Biochemist: What is the starting design, and how does it sit on its target, a response regulatory domain-containing protein from Rhizobiaceae?

The target sequence is: MPETKTILVLEDDGLLAMDMEDFLLDEGYAVLGPFSTITRALEALGKAAVDFAIVDLNLNGLFSFPVIDALQERGIPLIVCSGYAELPEIKARLSGLPLLPKPWNAARLSSLIETVFINGTQAS

The binder, a 115-residue nanobody numbered sequentially along its chain, starts as: QLQLVESGGGLVQAGGSMRLSCAASRNIDIIYMGWHRQAPGKQRELVAKIGRRRTAYADSVKGRFTISRDNTKNTVYLQMNSLKVEDTAVYYCAALDSRTGESYWGQGTQVTVSS

Folding the sequences together gives this model.
């Protein structure tokens, strides 16, 4: 059987987190998390193998760059969930990263997973 | 335009019980619903949530609160037992519209637990 891929999820909204977890499980992934804090996500990253990550940029006013940076250092492909009105300097730090607008929907997320995680042909 | 209609709040003595209800005003595909609360001077916190396959609770209410749902009415209930003064808060119903990914919130209902 093909090995199950594990996706780390960082999202502080409880209903969105539950919805995303259910979607990923239905698609055949294992889910690490969902975590609601940077600290818990970083702890888990230190203990478990992670194939992909989906991370919310803004965690109730705290930006998730420490987690984003850690994922990039390890070469783990990621998708960043972002709100509409991000400051220009924040957008510059996100340059080149796959972005998923919030609120997400299943069609958009499925498309990004396919192009970013599975195919890897549209990473730029 | 989706409206969440909360009911059941009020005043209760510590140790008592209370049941909150929240109904969606439209018959749409609402799979994820839950309750948050906000005490004066504190951040709003998740209390309980219910989704397609499972429920989840904040540690502070586990064993005392139970979330349940009537799937035929798009209605969620929060049964609150063994109430404590620190449970005093405005309780907000929330729902996620699974078709659009939009979250909706009720106006809140006050729960006051007196010693």
């Amino acid at each position: 059987m093909p090995e199950t891929k594990t996706i780390l999820v960082l999202e502080d909204d409880g209903l969105l987190a539950m919805d995303m977890e259910d979607f990923l499980l239905d698609e055949g992934y294992a889910v690490l998390g969902p975590f609601s804090t940077i600290t818990r996500a970083l702890e888990a990253l230190g203990k478990a193998a992670v194939d992909f990550a989906i991370v919310d940029l803004n965690l109730n006013g705290l930006f998730s760059f420490p987690v984003i940076d850690a994922l990039q250092e390890r070469g783990i492909p990621l998708i960043v969930c972002s709100g509409y009105a991000e400051l220009p300097e924040i957008k510059a730090r996100l340059s080149g990263l796959p972005l998923l607008p919030k609120p997400w929907n299943a069609a958009r997320l499925s498309s990004l997973i396919e192009t970013v995680f599975i195919n890897g042909t549209q990473a730029s | 335009q989706l409206q969440l209609v909360e009911s059941g709040g009020g005043l209760v003595q510590a140790g008592g019980s209370m049941r909150l209800s929240c109904a969606a005003s439209r018959n749409i595909d609402i799979i994820y619903m839950g309750w948050h609360r906000q005490a004066p001077g504190k951040q709003r916190e998740l209390v309980a949530k219910i989704g397609r396959r499972r429920t989840a609770y904040a540690d502070s209410v586990k064993g005392r609160f139970t979330i349940s749902r009537d799937n035929t009415k798009n209605t969620v209930y929060l049964q609150m037992n063994s109430l404590k003064v620190e449970d005093t808060a405005v309780y907000y119903c929330a729902a996620l519209d699974s078709r659009t990914g939009e979250s909706y919130w009720g106006q809140g209902t006050q729960v006051t637990v007196s010693s």

Structural biologist: All structures and binding outcomes here are computed predictions, not measurements. The nanobody sits against a target helix bearing both hydrophobic and acidic side chains. In CDR1, Tyr32 lies against target Leu15, Met18, Asp19 and Asp22, hydrogen bonding to Asp22. In CDR2, Lys49 touches target Leu15 and Met18 and hydrogen bonds to the Gly14 backbone. Binder Arg53 forms a salt bridge with target Asp26, while binder Arg54 pairs with Glu21 and Asp22 and rests on Met18. In CDR3, Leu96 contacts target Leu15, Leu16 and Asp19.

Biochemist: With that as the current lead, how should the binder mutant p.Leu96Phe rank?

Structural biologist: Far below it in predicted binding. Leucine fits against target Leu15, Leu16 and Asp19, whereas phenylalanine leaves the nanobody without a reliable placement, so contacts cannot explain the loss.

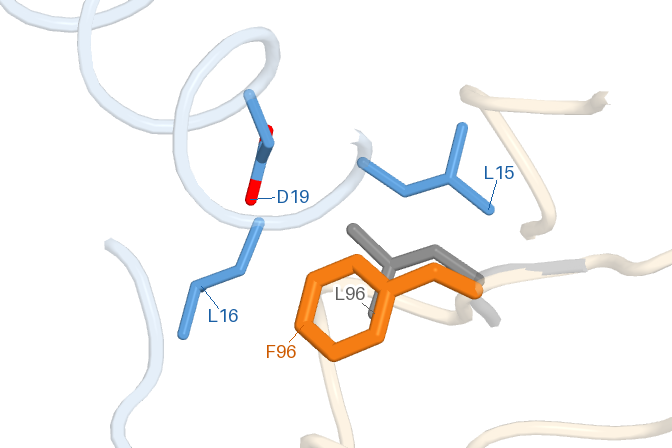
Binder p.Leu96Phe, with the old side chain gray, the new one orange, and target Leu15, Leu16 and Asp19 blue. Dashes in these pictures mark polar contacts in a single prediction; a bond that most other predictions lack is treated as absent in the text.

Biochemist: Does p.Tyr32Leu with p.Thr55Glu improve binding?

Structural biologist: No, predicted binding is much worse, with no dependable pose. Leucine cannot make tyrosine's hydrogen bond to target Asp22, and glutamate replaces a threonine grazing Met18 on an acidic helix. Either could hurt.

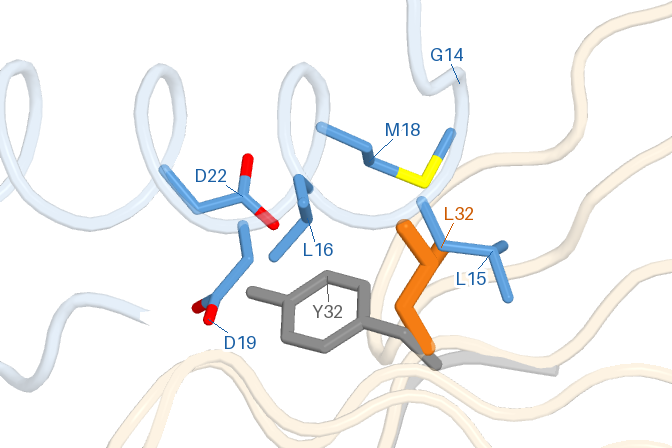
Binder p.Tyr32Leu, laid onto the earlier pose, near target Leu15, Met18, Asp19 and Asp22.

Biochemist: Which binds more tightly, the current lead or p.Arg54Leu with p.Thr100Val?

Structural biologist: The lead, by a wide predicted margin. The mutant's placement is uncertain. Losing arginine's salt bridges to target Glu21 and Asp22 may matter, since binder Thr100 only brushes target Pro103, but the effects aren't separated.

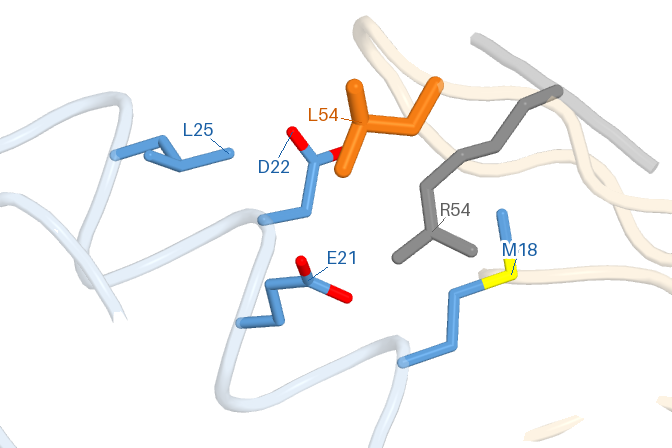
Binder p.Arg54Leu beside target Met18, Glu21, Asp22 and Leu25.

Biochemist: Where does p.Tyr32Lys rank?

Structural biologist: Far below the current lead, the predictions say. Lysine might in principle pair with target Asp19 or Asp22, yet no convincing complex emerges. Charge apparently cannot replace tyrosine's ring and hydroxyl.

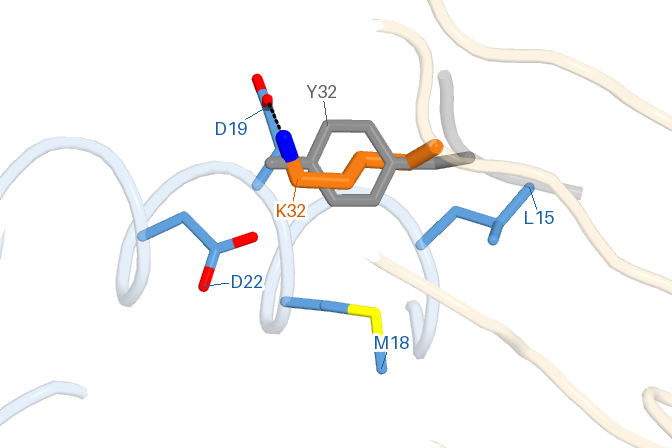
Binder p.Tyr32Lys beside target Leu15, Met18, Asp19 and Asp22.

Biochemist: Does p.Tyr32Arg help?

Structural biologist: No, it is expected to bind much more weakly, and its pose is unresolved. Arginine's flat, charged tip may be a poor substitute for a ring against target Leu15 and Met18.

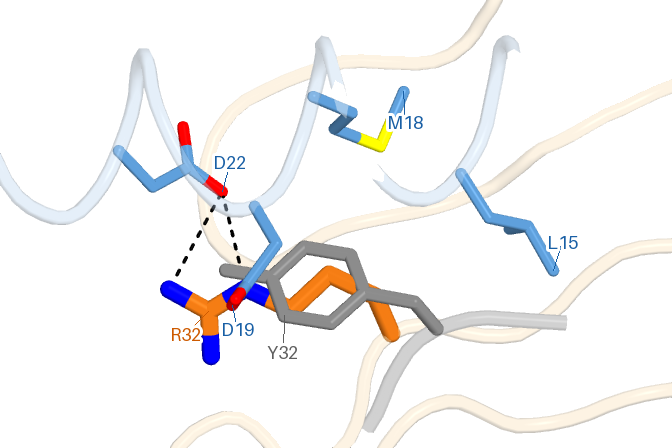
Binder p.Tyr32Arg beside target Leu15, Met18, Asp19 and Asp22.

Biochemist: Compare p.Tyr32Ser with the current lead: which binds more tightly?

Structural biologist: The lead is predicted to. Serine keeps a hydroxyl, but is probably too short to reach target Asp22 or cover Met18. Without a trustworthy pose, the milder loss than with lysine or arginine goes unexplained.

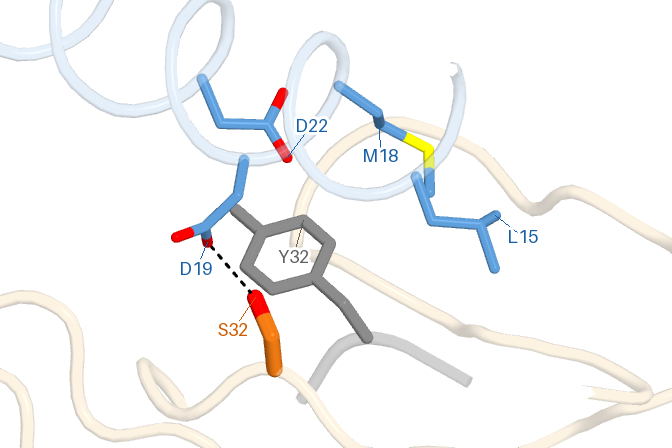
Binder p.Tyr32Ser beside target Leu15, Met18, Asp19 and Asp22.

Biochemist: How should p.Tyr32Leu with p.Glu102Asp rank?

Structural biologist: Far below the current lead in computed binding, with no settled placement. Binder Glu102 has no stable target contact, so suspicion falls on losing tyrosine's packing and hydrogen bond, though that mutation isn't isolated.

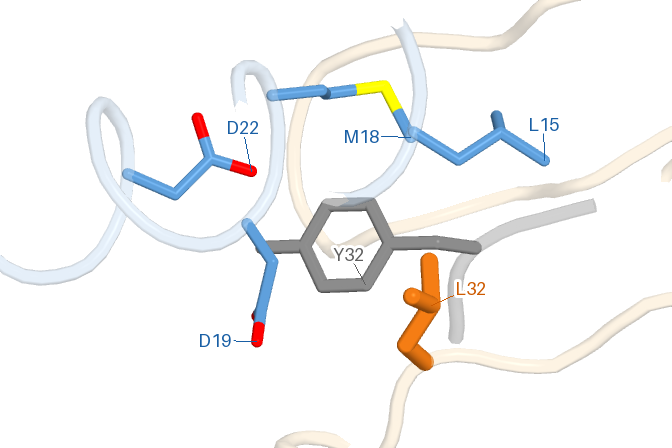
Binder p.Tyr32Leu beside target Leu15, Met18, Asp19 and Asp22.

Biochemist: Does p.Ala94Ser with p.Glu102Ile improve binding?

Structural biologist: No, the prediction is roughly neutral. Binder position 94 just grazes target Leu15 with either side chain, and position 102 makes no lasting contact before or after. The starting design remains the current lead.

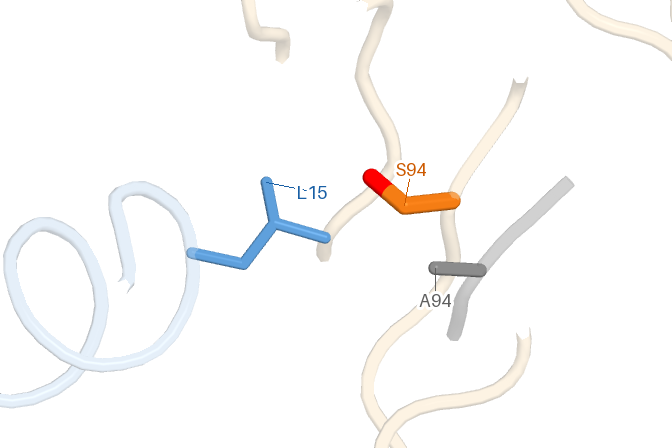
Binder p.Ala94Ser beside target Leu15.

Biochemist: Which holds the target better, the current lead or p.Tyr32Lys with p.Ala56Asn?

Structural biologist: The predictions strongly favor the lead. Binder Ala56 only skims target Met18, and changing it doesn't rescue the lysine mutant, which again lacks a credible pose.

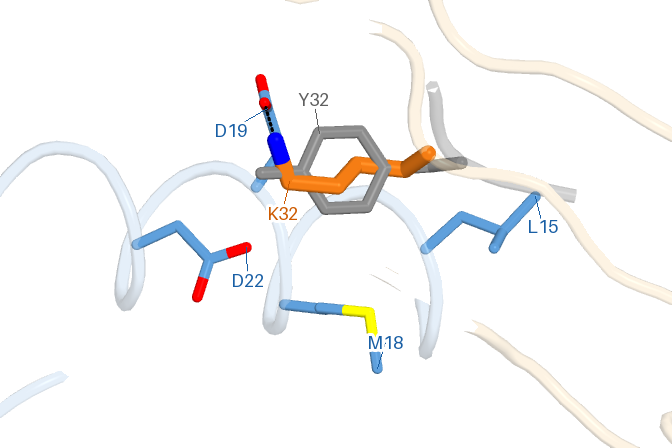
Binder p.Tyr32Lys near target Leu15, Met18, Asp19 and Asp22.

Biochemist: Where does p.Ile31Tyr with p.Tyr32Arg rank?

Structural biologist: Far below the current lead in modelled binding, with its position uncertain. Binder Ile31 doesn't consistently touch the target, so a tyrosine there seemingly cannot stand in for the one removed next door.

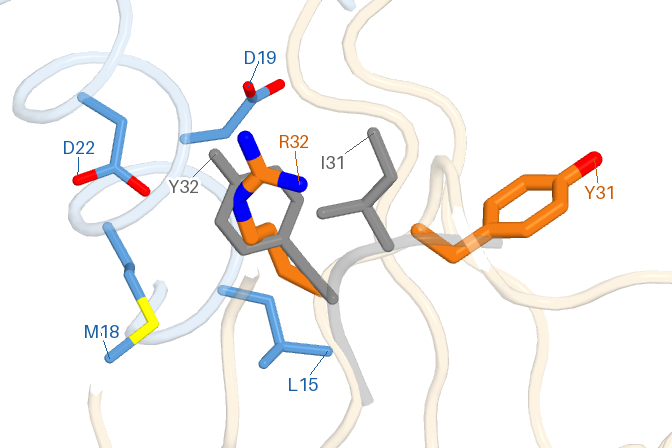
Binder p.Ile31Tyr and p.Tyr32Arg, laid onto the earlier pose, near target Leu15, Met18, Asp19 and Asp22.

Biochemist: Does p.Arg54Phe with p.Thr55Trp strengthen binding?

Structural biologist: No, predicted binding falls sharply, and no reliable complex forms. Phenylalanine cannot keep the salt bridges to target Glu21 and Asp22, and tryptophan might crowd Met18. Their shares of the loss are unknown.

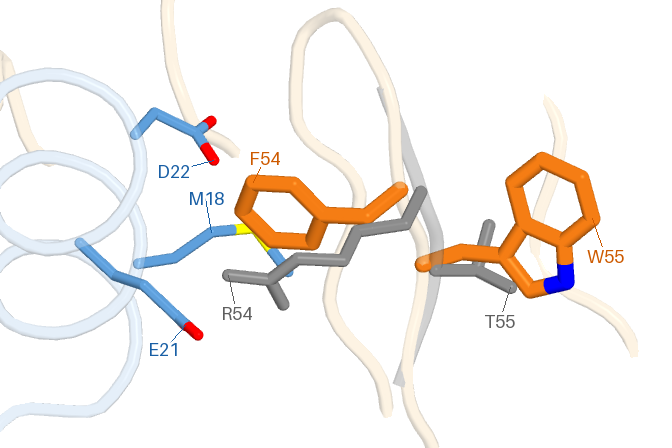
Binder p.Arg54Phe and p.Thr55Trp, laid onto the earlier pose, near target Met18, Glu21 and Asp22.

Biochemist: Which binds more tightly, the current lead or p.Gly101Thr with p.Ser103Tyr?

Structural biologist: The mutant is predicted to, and becomes the current lead. In CDR3, Thr101 rests on target Leu16 and Pro103, which glycine only brushes. Binder Tyr103 lies against target Asp13 and Leu15 and hydrogen bonds to Asp13, where serine has no regular contact. The larger side chains plausibly widen the interface, though neither earns sole credit.

Elsewhere, binder Leu46 meets target Gly14, and binder Arg52 and Arg53 settle against target Asp22. Binder Arg54 loses its bridge to Asp22, and Leu96 its contact with target Asp19.

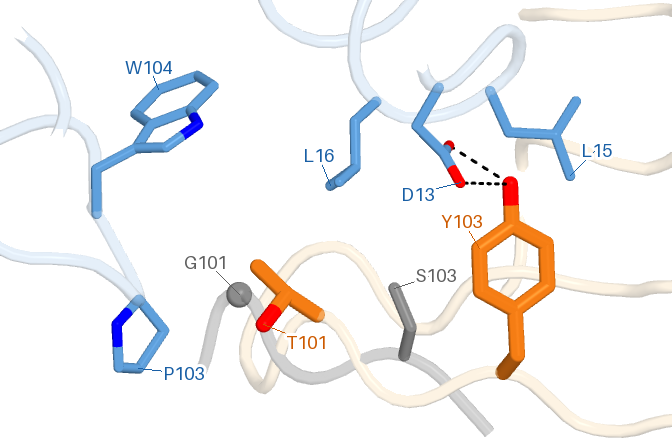
Binder p.Gly101Thr and p.Ser103Tyr beside target Asp13, Leu15, Leu16, Pro103 and Trp104.

Biochemist: How does p.Arg53Lys rank against this lead?

Structural biologist: Below it in predicted binding. Arginine now bridges target Asp22 and Asp26 and touches Leu25. Lysine holds none of these, and binder Tyr32 loses target Leu15, although Arg54 regains its bridge to target Asp22. Arginine's reach and forked tip seem to matter beyond charge.

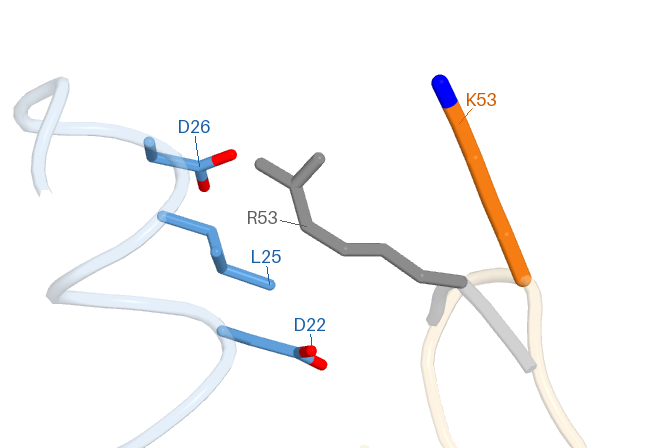
Binder p.Arg53Lys beside target Asp22, Leu25 and Asp26.

Biochemist: Does p.Lys49Leu improve binding?

Structural biologist: Yes, predicted binding improves, and the mutation joins the current lead. Leucine gives up the hydrogen bond to the target's Gly14 backbone but still covers Gly14, Leu15 and Met18. This nonpolar patch probably prefers a side chain that is easier to pull out of water. Binder Arg52 also gains a salt bridge to target Asp22, and Leu96 recovers target Asp19, while binder Leu46 and Thr101 release Gly14 and Leu16, respectively.

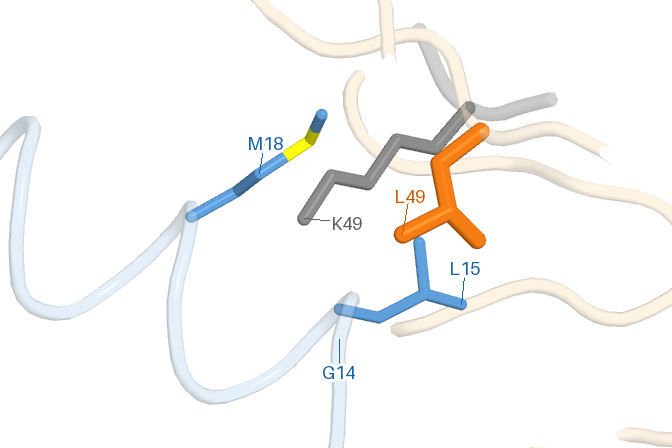
Binder p.Lys49Leu beside target Gly14, Leu15 and Met18.

Biochemist: Compare p.Tyr32Arg plus p.Leu49Lys with the current lead: which is tighter?

Structural biologist: The lead, by a large computed margin. The mutant cannot be placed with confidence. It removes the tyrosine and returns a charge beside target Leu15 and Met18, so both mutations may contribute.

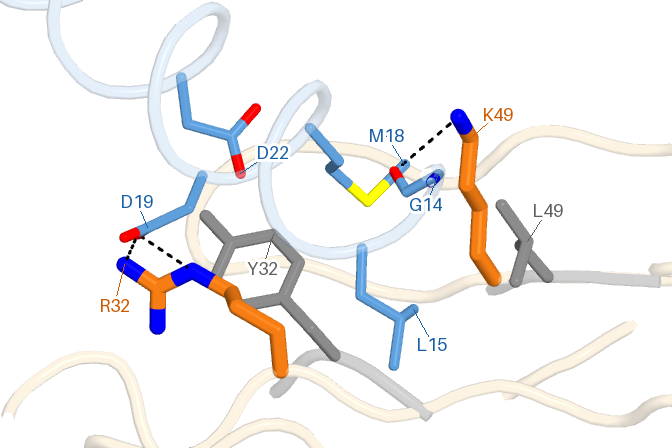
Binder p.Tyr32Arg and p.Leu49Lys beside target Gly14, Leu15, Met18, Asp19 and Asp22.

Biochemist: How should p.Tyr32Phe rank?

Structural biologist: Below the current lead in expected affinity. The ring still contacts target Met18, Asp19 and Asp22, but the hydrogen bond to Asp22 disappears. Since only the hydroxyl is removed, that bond appears valuable in itself.

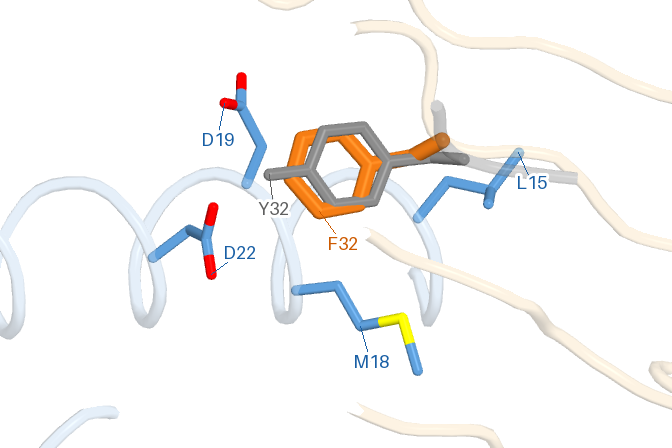
Binder p.Tyr32Phe beside target Leu15, Met18, Asp19 and Asp22.

Biochemist: Does p.Tyr32Arg alone improve the current lead?

Structural biologist: No, modelled binding is far worse. Here arginine does form salt bridges, with target Asp19 and Asp22, and binder Ser98 gains a hydrogen bond to Asp19. But position 32 loses target Met18, and binder Arg52 loses its hold on Asp22. New salt bridges apparently need not repay what they displace.

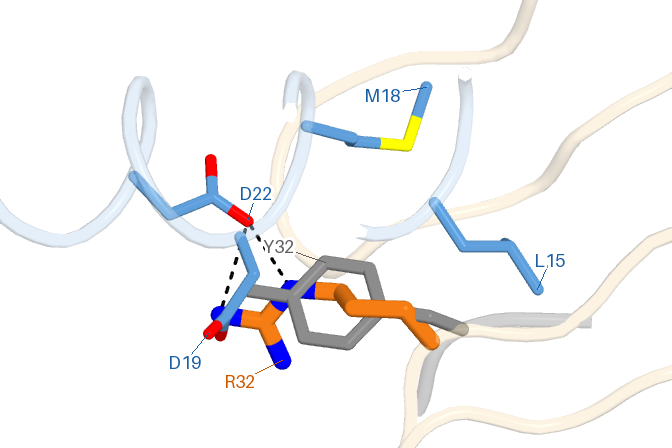
Binder p.Tyr32Arg near target Leu15, Met18, Asp19 and Asp22.

Biochemist: Which binds more tightly, p.Arg54Phe or the current lead?

Structural biologist: The lead is predicted to bind much more tightly. Phenylalanine touches target Glu21 and Leu25 but forfeits arginine's Glu21 salt bridge and Met18 contact. Binder Arg52 also loses its bridge to target Asp22. This acidic stretch seems to need charge pairing.

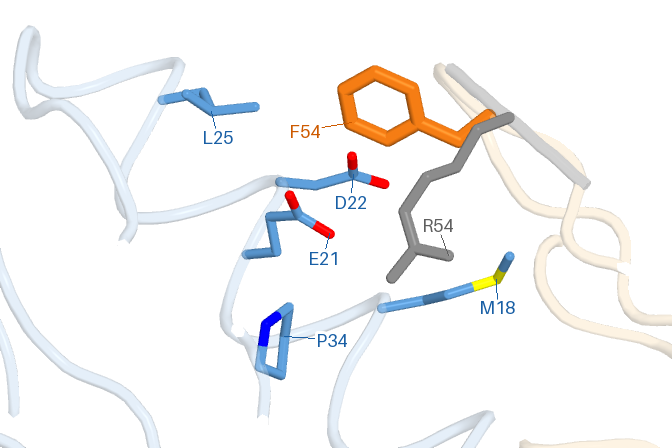
Binder p.Arg54Phe beside target Met18, Glu21, Asp22, Leu25 and Pro34.

Biochemist: Where does p.Leu96Trp rank?

Structural biologist: Above the current lead in predicted binding, so it is kept. Tryptophan retains contact with target Leu15, Leu16 and Asp19 and adds a hydrogen bond to Asp19, while binder Thr101 gains packing against target Pro103. The indole NH, absent from leucine and phenylalanine, may explain the gain, though the phenylalanine mutant has a different background.

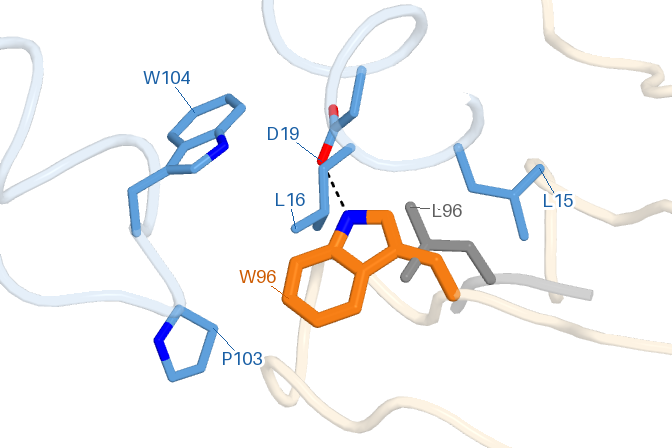
Binder p.Leu96Trp beside target Leu15, Leu16, Asp19, Pro103 and Trp104.

Biochemist: Which design is best overall?

Structural biologist: The one combining p.Lys49Leu, p.Leu96Trp, p.Gly101Thr and p.Ser103Tyr. It is predicted to bind far better than the start, with a confidently modelled interface.

Its sequence is: QLQLVESGGGLVQAGGSMRLSCAASRNIDIIYMGWHRQAPGKQRELVALIGRRRTAYADSVKGRFTISRDNTKNTVYLQMNSLKVEDTAVYYCAAWDSRTTEYYWGQGTQVTVSS

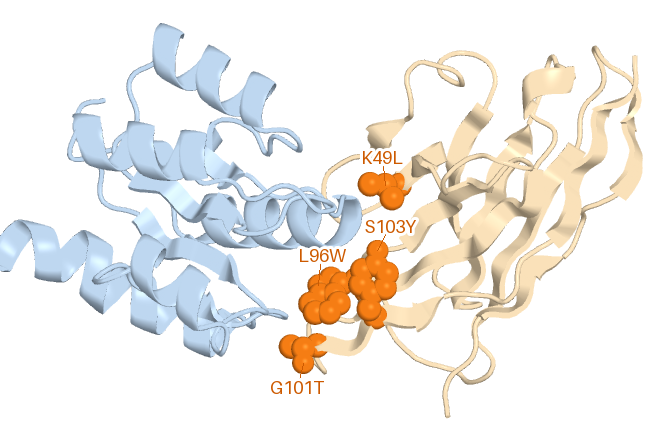
The whole final complex, with the target pale blue, the binder pale orange and side chains that differ from the start as orange spheres.

Biochemist: So what does this target want from a binder?

Structural biologist: The predictions favor covering its hydrophobic patch at Leu15, Leu16 and Met18 while pairing with the surrounding acids. Three binder aromatics do both: Tyr32 hydrogen bonds to target Asp22, Trp96 to Asp19, and Tyr103 to Asp13. Nonpolar leucine suits binder position 49, and Thr101, favored together with Tyr103, reaches the target loop at Pro103 and Asn105. Arginines suit the acidic stretch, with binder Arg52 and Arg53 bridging target Asp22 and Asp26, and Arg54 bridging Glu21.

The predictions argue against replacing binder Tyr32, even with phenylalanine or a positive charge, and against lysine at 49 or 53, hydrophobic replacements at 54 and, at least in the starting design, phenylalanine at 96.